# Changing a minibinder for a maleylpyruvate isomerase N-terminal domain-containing protein

The target, a maleylpyruvate isomerase N-terminal domain-containing protein from Actinomycetes: MSKLDEVLADLEVEGEQLESLVASLSDQQWHMPTPAEGWTIAHQIAHLAWTDEAAVMAATNQQGWNELVLRADGDLSTLVDAGASTGAKTSRTELLARWRITRMLLAKTLRAQPESRRLPWFGQPMSLTSMATARLMETWAHGLDVA

The starting binder: MDEELLEAYLEFFRRVFRKHGDFSPEELEYAEDAFEELYENYADDDEKAAKFLEKIVAKYSGSAGSRPEDRELLFLVAMFFRKFLKFLRRRRRR

Predicted complex (target, then binder):
């Protein structure tokens, strides 16, 4: 089992745990503020889905990635917040379905890349294993915000 | 409560680092000491925490023979720990 496969397995478990936690919440709890300023639990999940989509784009759509970087130039935080806010306006059912799809697509996308592939990313390029690890760490950290 | 959260982050960090497998035991111990120092001394000062983390990353990035994967993991750890410090400050103010 490669290091990438091990990290992706951990990511799958972490994502399933967080999904179960948020699926059990009431609609009121779903919209409760979190320690992240201005973000509800819905925003947290929307951000995870958005970031998965960005990573898939970095791996499979260089033109779309380049356009995303141009939009983020000088103000990544505003772009990230807009993605979270837009996703948070969708229903919980739609958002969880989207995030389940993005989690699965990310894992499949990374597995399909040549082992030595390095993905462009905000800041500096990342190996496939580092990308998966970043997604694992973010999923775990946002789970603490929900718990 | 804050002490329990710090330990949870350190345990998660150890698990991630061991699976990535790229650092010596001495480097892991140094990183854990750095996390504790950040928590104890810089938790309420974002700018100082960021500068401290940049200094740690620069130290390991400048070592002879360091791998790109090791530098990437250090950047991930630095970004992750900055989020953790922000999280702890929000909880402490409640």
């Amino acid at each position: 089992m490669s290091k990438l496969d091990e990290v992706l397995a951990d990511l799958e478990v972490e994502g399933e745990q967080l999904e179960s936690l948020v699926a059990s919440l009431s609609d009121q709890q779903w919209h409760m503020p979190t320690p992240a300023e201005g973000w509800t639990i819905a925003h947290q999940i929307a951000h995870l889905a958005w970031t998965d989509e960005a990573a898939v784009m970095a791996a499979t759509n260089q033109q779309g990635w380049n356009e995303l970087v141009l939009r983020a130039d000088g103000d990544l935080s505003t772009l990230v917040d807009a993605g979270a806010s837009t996703g948070a306006k969708t229903s919980r059912t739609e958002l969880l379905a989207r995030w389940r799809i993005t989690r699965m697509l990310l894992a499949k996308t990374l597995r399909a890349q040549p082992e030595s592939r390095r993905l462009p990313w905000f800041g500096q390029p990342m190996s496939l294993t580092s990308m998966a690890t970043a997604r694992l760490m973010e999923t775990w950290a946002h789970g603490l915000d929900v718990a | 409560m804050d002490e329990e959260l710090l330990e949870a982050y350190l345990e998660f960090f150890r698990r991630v680092f061991r699976k990535h497998g790229d650092f010596s035991p001495e480097e892991l111990e140094y990183a854990e000491d750095a996390f504790e120092e950040l928590y104890e001394n810089y938790a309420d000062d974002d700018e100082k925490a960021a500068k401290f983390l940049e200094k740690i990353v620069a130290k390991y990035s400048g070592s002879a023979g360091s791998r790109p994967e090791d530098r990437e993991l250090l950047f991930l750890v630095a970004m992750f720990f900055r989020k953790f410090l922000k999280f702890l400050r929000r909880r402490r103010r409640r």

All structures and binding outcomes here are computer predictions, not measurements.

## 1. What does Tyr9Phe + Glu72Phe do to the binder?

Predicted affinity falls, so the starting design remains the parent sequence. Binder Tyr9, in helix 1, rests on target Trp140 and Leu144. Glu72, in helix 4, forms a salt bridge with target Arg118 and hydrogen bonds with Ser127 and Ser130. Phenylalanine cannot supply those polar links, though this candidate's placement is uncertain.

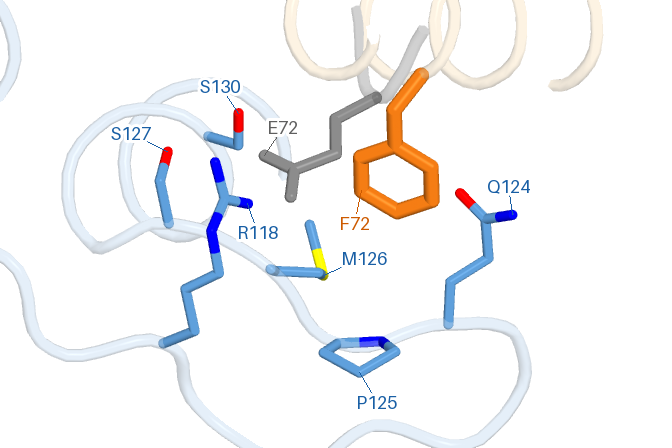
Glu72Phe near target Arg118, Ser127 and Ser130, with the old side chain gray, the new one orange and target residues blue. Each close-up shows one of several predicted models, with close polar atoms joined by dashes; the description keeps to bonds found in a majority of the models.

## 2. How does Glu72Arg + Phe80Glu fare?

It is expected to be a weaker binder, with no reliable docking position. Arginine may repel target Arg118, while glutamate puts charge where Phe80 covers the target's hydrophobic Met137 and Trp140.

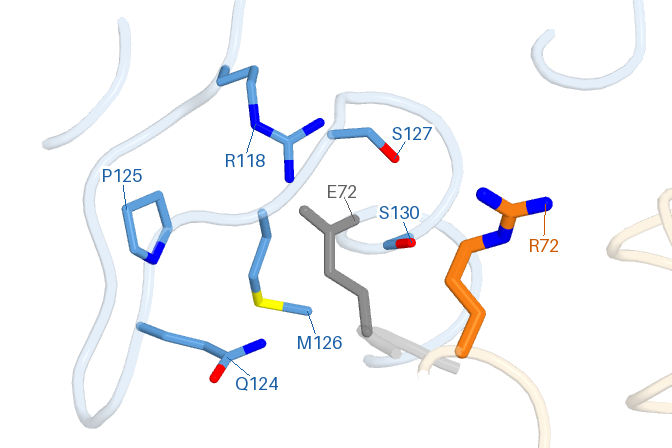
Glu72Arg, overlaid on the earlier design's pose, near target Arg118 and Ser130.

## 3. What follows from Arg90Asn + Arg94Gln?

Predicted affinity rises, and this becomes the parent sequence. Both arginines, near the binder's C-terminus, only graze a target loop. Asn90 settles against target Pro35 and Ala36, while Gln94 brushes Pro35. Shorter, neutral side chains may fit this loop better.

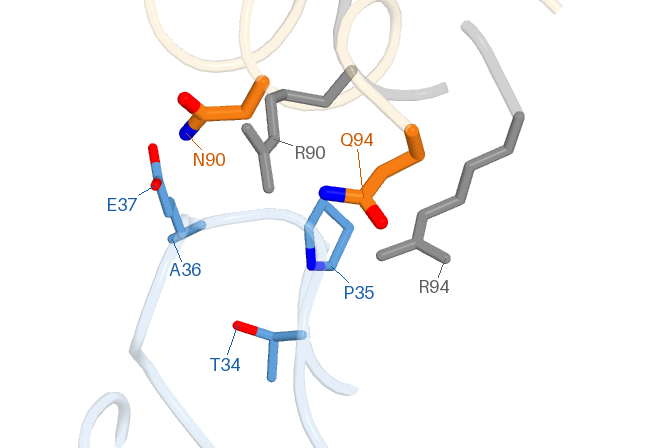
Arg90Asn + Arg94Gln beside target Thr34, Pro35, Ala36 and Glu37.

## 4. What about Glu72Arg + Phe80Tyr?

The candidate comes out far behind in the prediction and cannot be placed with confidence. Position 80 stays aromatic this time, which casts suspicion on the positive charge facing target Arg118, although tyrosine's hydroxyl could also contribute.

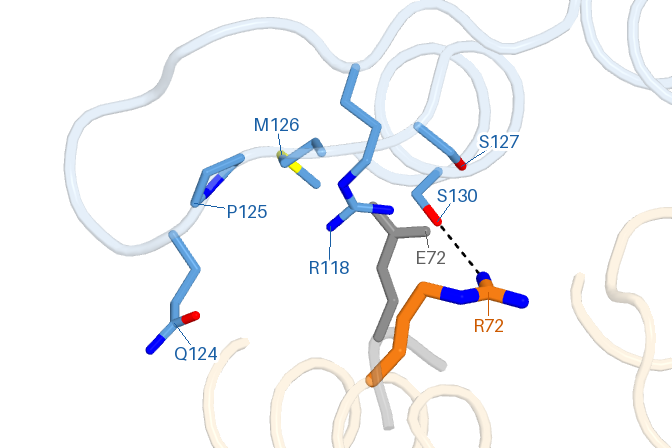
Glu72Arg near target Arg118, Ser127 and Ser130.

## 5. What is the effect of Ala8Ser + Phe87Gln?

The predicted effect is positive, and both changes are kept. Ser8 touches target Trp140 just as alanine does. Phe87 lies against target Ala141, His142 and Asp145, whereas glutamine hydrogen-bonds to Asp145 and the Ala141 backbone. An amide probably suits this polar spot better than a ring.

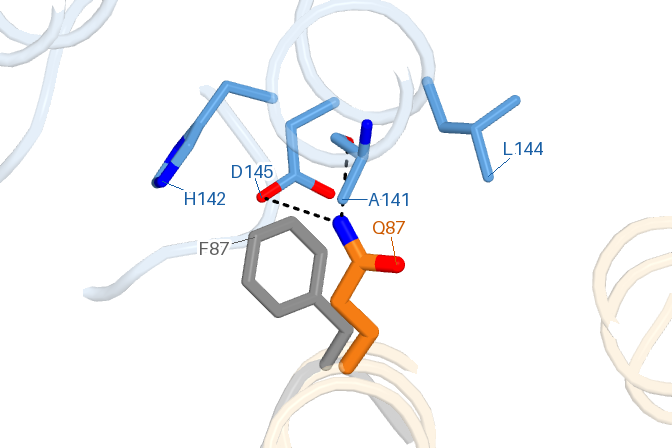
Phe87Gln beside target Ala141, His142 and Asp145.

## 6. Where does Asp22Gly + Glu72Asp lead?

It comes out ahead in the prediction and replaces the parent sequence. Gly22 gives up a salt bridge to target Lys3. Asp72 retains the links to target Arg118, Ser127 and Ser130, while binder Tyr9 and Leu76 gain contact with target Leu144 and Met137, respectively. The shorter acid may let the helices sit closer.

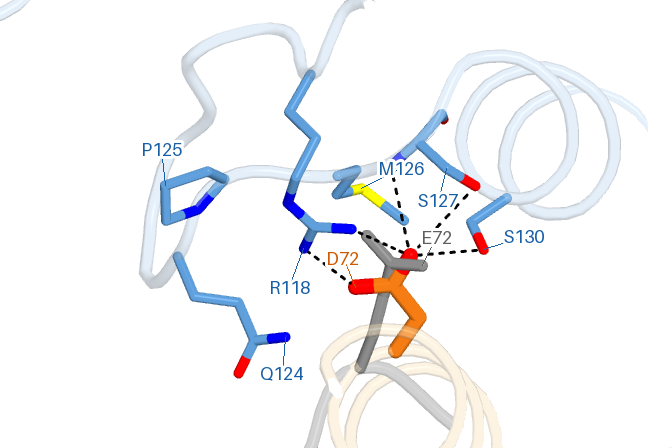
Glu72Asp among target Arg118, Ser127 and Ser130.

## 7. How does Phe80Leu + Lys83Arg compare?

Predicted affinity holds about level, so the parent sequence stays. Leu80 keeps contact with target Met137 but loses Trp140. Arg83 preserves lysine's salt bridge to target Glu138 without its hydrogen bond to His142. Binder Phe17 newly meets target Met137, perhaps compensating.

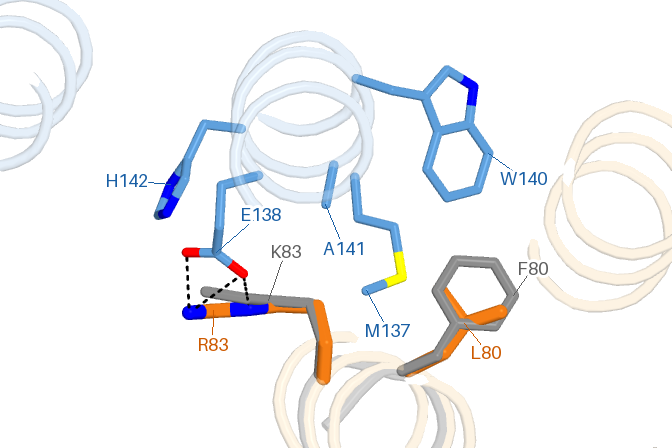
Phe80Leu + Lys83Arg near target Met137, Glu138, Trp140 and His142.

## 8. What does Leu5Phe + Gly21Arg + Pro25Glu + Lys83Leu bring?

This is expected to be a stronger binder and is carried forward. In helix 1, the larger Phe5 rests against target Leu144, which leucine hardly reaches, and Arg21 adds a hydrogen bond to target Ser130. Glu25 makes no lasting contact. Leu83 forfeits the links to target Glu138 and His142, so these appear dispensable, but no single change can take the credit.

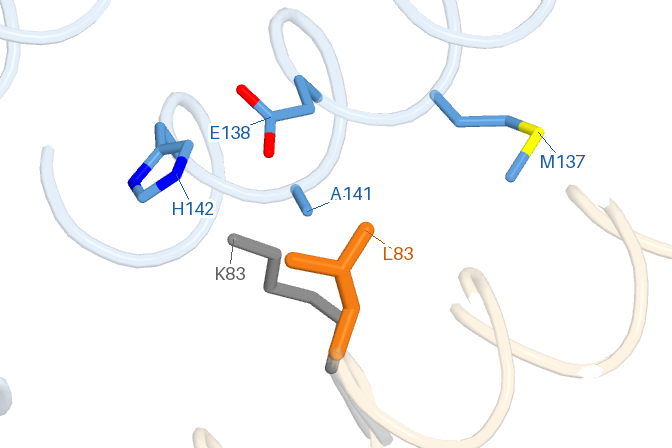
Lys83Leu near target Glu138, Ala141 and His142.

## 9. What happens with Tyr9His + Arg91Phe?

Predicted affinity falls sharply. His9 still meets target Trp140, but binder positions 5, 8 and 9 all lose Leu144. Phe91 abandons arginine's contact with target Pro35, its salt bridge to Asp145 and its hydrogen bond to the Leu144 backbone. Both hydrophobic cover and charge pairing probably matter here.

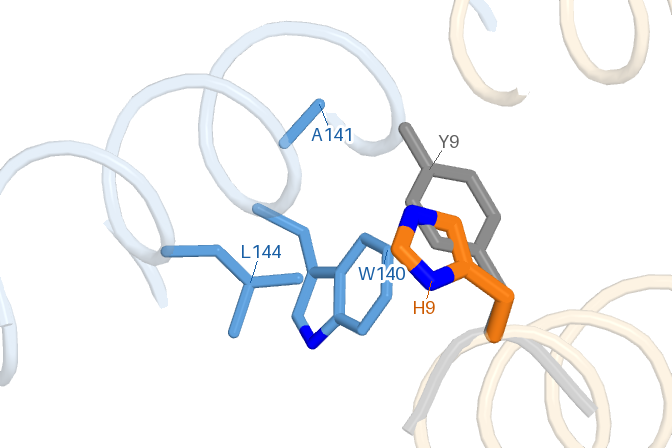
Tyr9His beside target Trp140 and Leu144.

## 10. How does Asp72Glu + Leu76Ile turn out?

The predicted effect is negative. Glu72 makes the same polar links as aspartate. Ile76 shifts from target Thr133 and Ala134 toward Met126 and Met137. The longer acid or isoleucine's branching near the backbone may disturb the fit.

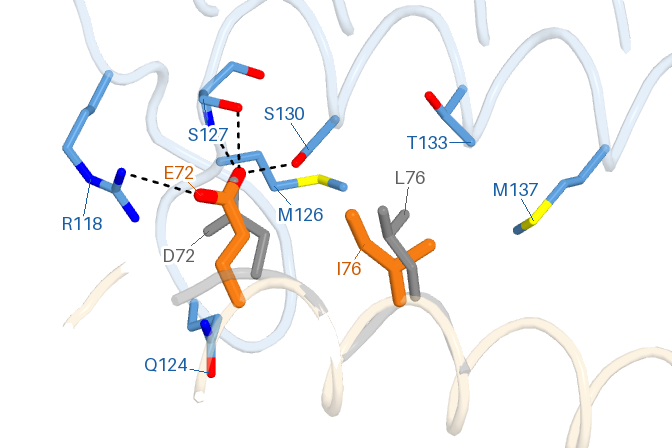
Asp72Glu + Leu76Ile near target Arg118, Ser130, Thr133 and Met137.

## 11. What comes of Phe12His + Arg71Glu + Leu83Phe?

The prediction is roughly a tie, and the parent sequence stands. His12 keeps target Trp140 but loses Leu136 and Met137. Glu71 turns a like-charge encounter with target Arg118 into a salt bridge, and Phe83 leans on target Glu138 and Ala141. Gains and losses may cancel.

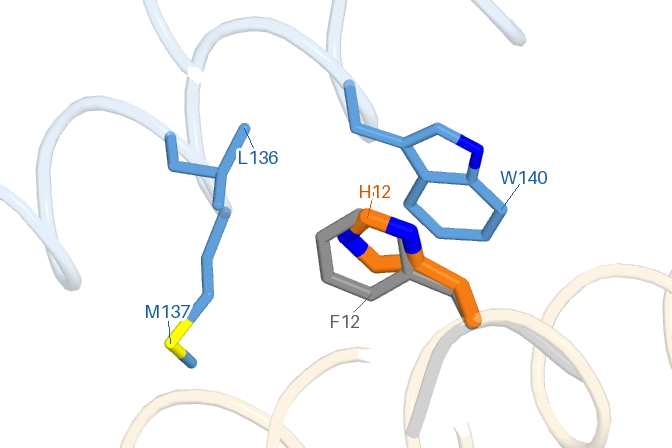
Phe12His near target Leu136, Met137 and Trp140.

## 12. What does Glu69Gln + Leu76Phe do?

It is expected to be a much weaker binder. Position 69 has no steady partner in either form, and Phe76 touches target Ser130, Thr133 and Ala134 just as leucine does. The contacts do not explain the drop, though the ring may be too bulky.

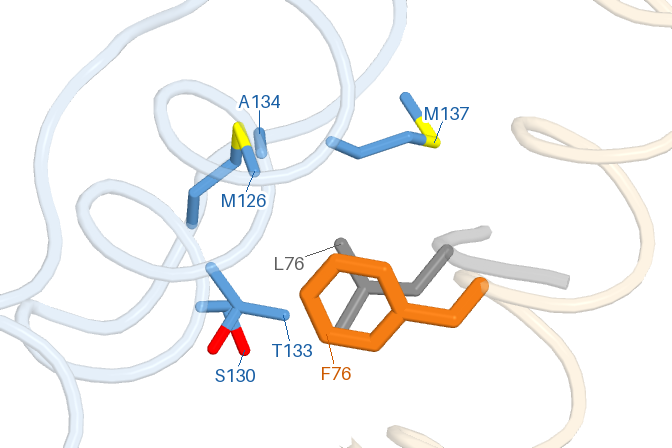
Leu76Phe beside target Ser130, Thr133 and Ala134.

## 13. How about Phe75Tyr + Gln87Trp?

Predicted affinity falls steeply. Tyr75 keeps phenylalanine's contacts with target Gln124 and Met126. Trp87 loses glutamine's hydrogen bonds and only skims target Asp145, whose salt bridge to binder Arg91 also disappears. Disruption of this polar cluster is the likelier cause.

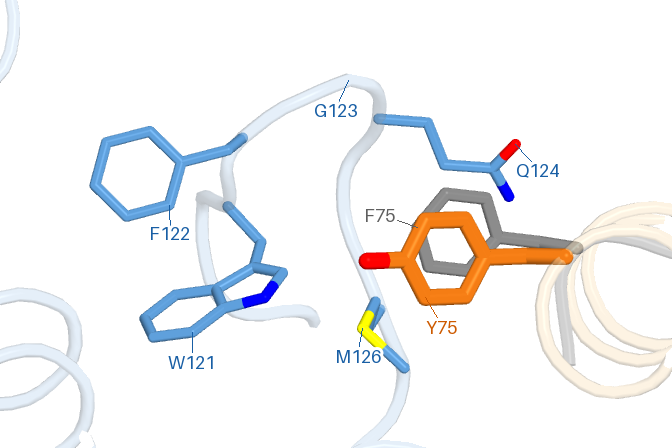
Phe75Tyr near target Trp121, Gln124 and Met126.

## 14. What results from Tyr9Lys + Asp72Phe?

The predicted effect is strongly negative, and the binder's position becomes uncertain. Lysine brings charge to target Trp140 and Leu144, while phenylalanine removes the acid facing target Arg118. Either mismatch could be responsible.

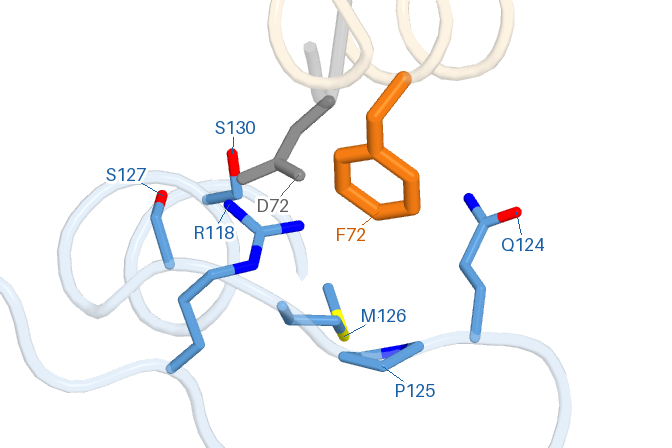
Asp72Phe near target Arg118, Ser127 and Ser130.

## 15. How does Glu69Pro + Asp72Ser + Leu76Met + Arg91Ala perform?

It finishes far behind in the prediction. Ser72 hydrogen-bonds to target Arg118 and Ser130 but lacks the charge and loses Ser127. Met76 trades target Ala134 for Met137, Ala91 loses all of arginine's contacts, and Pro69, which has no steady partner, may strain helix 4. A new salt bridge from binder Asp70 to target Arg118 is apparently not enough to compensate.

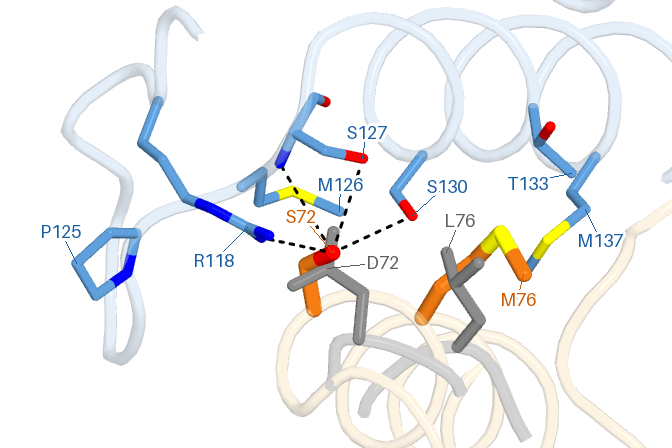
Asp72Ser + Leu76Met near target Arg118, Ser127, Ser130 and Met137.

## 16. What is the outcome of Phe12Leu + Asp72Asn?

Predicted affinity drops a long way. Leu12 retains target Trp140 but loses Leu136 and Met137. Asn72 still hydrogen-bonds to target Ser130 and the loop backbone, yet cannot form the Arg118 salt bridge. Candidate 11 loses the same contacts at position 12 and holds level, hinting that the missing charge matters, although that candidate has possible offsetting gains.

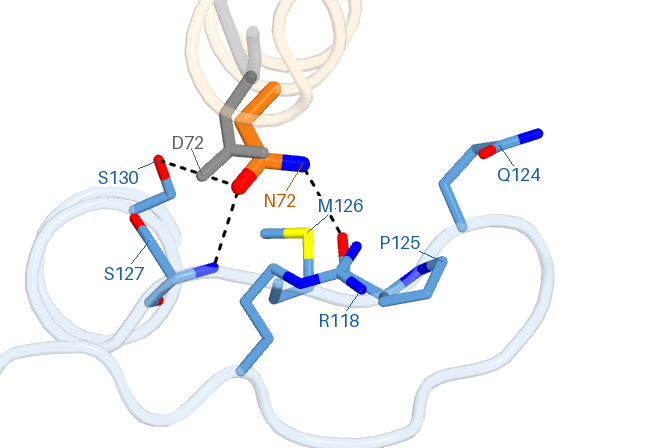
Asp72Asn near target Arg118, Pro125, Ser127 and Ser130.

## 17. Where does Arg21His + Glu69Arg + Leu76Phe + Arg91Phe land?

Far behind the parent sequence in the prediction. His21 exchanges the hydrogen bond to target Ser130 for contact with Thr133, and Arg69 finds no steady partner. Phe76 loses target Thr133 while reaching Met126 and Met137. Phe91 touches target Pro35 but loses arginine's polar links. Both phenylalanines also appear in earlier setbacks, though never alone.

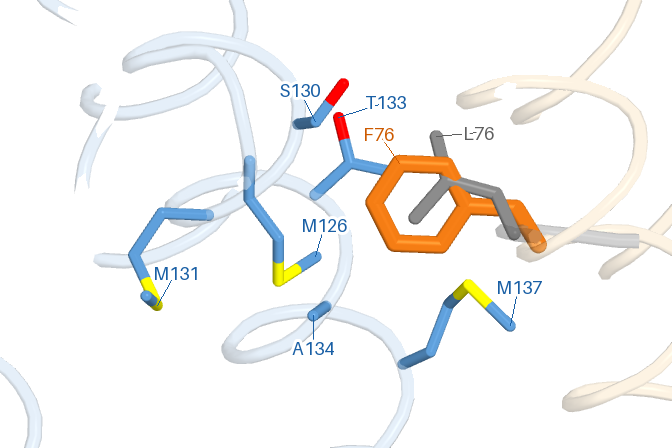
Leu76Phe among target Met126, Ser130, Ala134 and Met137.

## 18. What does Met1Gly + Pro68Asp + Phe80Leu do?

Predicted affinity rises, and the changes are kept. Pro68 barely reaches target Arg118, whereas Asp68 forms a salt bridge with it. Position 1 makes no steady contact before or after. Leu80 again gives up target Trp140, while binder Leu76 gains target Met137 and binder Met79 gains Glu138. Since Leu80 accompanies a tie in candidate 7, the new acid is a plausible, unproven source of the gain.

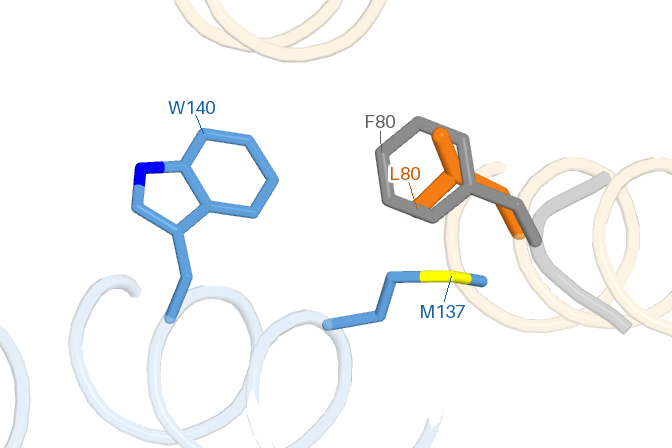
Phe80Leu beside target Met137 and Trp140.

## What does this target want from a binder?

Candidate 18, which also carries the changes from candidates 3, 5, 6 and 8, is the best overall. It comes out far ahead of the start in the prediction, with a confidently modelled interface.

Its sequence: GDEEFLESYLEFFRRVFRKHRGFSEEELEYAEDAFEELYENYADDDEKAAKFLEKIVAKYSGSAGSRDEDRDLLFLVAMLFRLFLKQLRNRRRQ

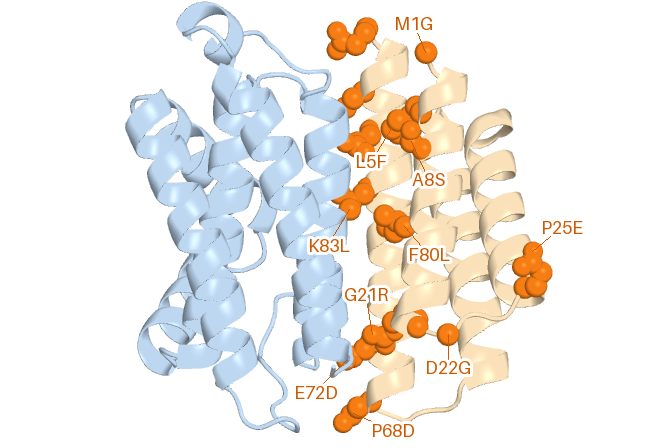
The final complex, with the target pale blue, the binder pale orange and side chains that differ from the start as orange spheres.

Changes always come in groups, so preferences at single positions are inferences. On helix 1, the predictions favor aromatic Phe5, Tyr9 and Phe12 over the target's hydrophobic Leu136, Met137, Trp140 and Leu144. Polar links from binder Lys19 and His20 to target Asp10, and from Arg21 to target Ser130, extend this face.

On helix 4, they favor acids facing target Arg118: Asp68, and especially Asp72, which also bonds to Ser127 and Ser130. Binder Phe75, Leu76, Met79, Leu80 and Leu83 provide the hydrophobic middle. Toward the end, Gln87 and Arg91 supply hydrogen bonds and positive charge around target Asp145, with the compact Asn90 against Pro35.

The predictions argue against removing the negative charge at binder position 72, replacing Leu76 or Arg91, putting histidine or lysine at 9, and placing a bulky ring at 87.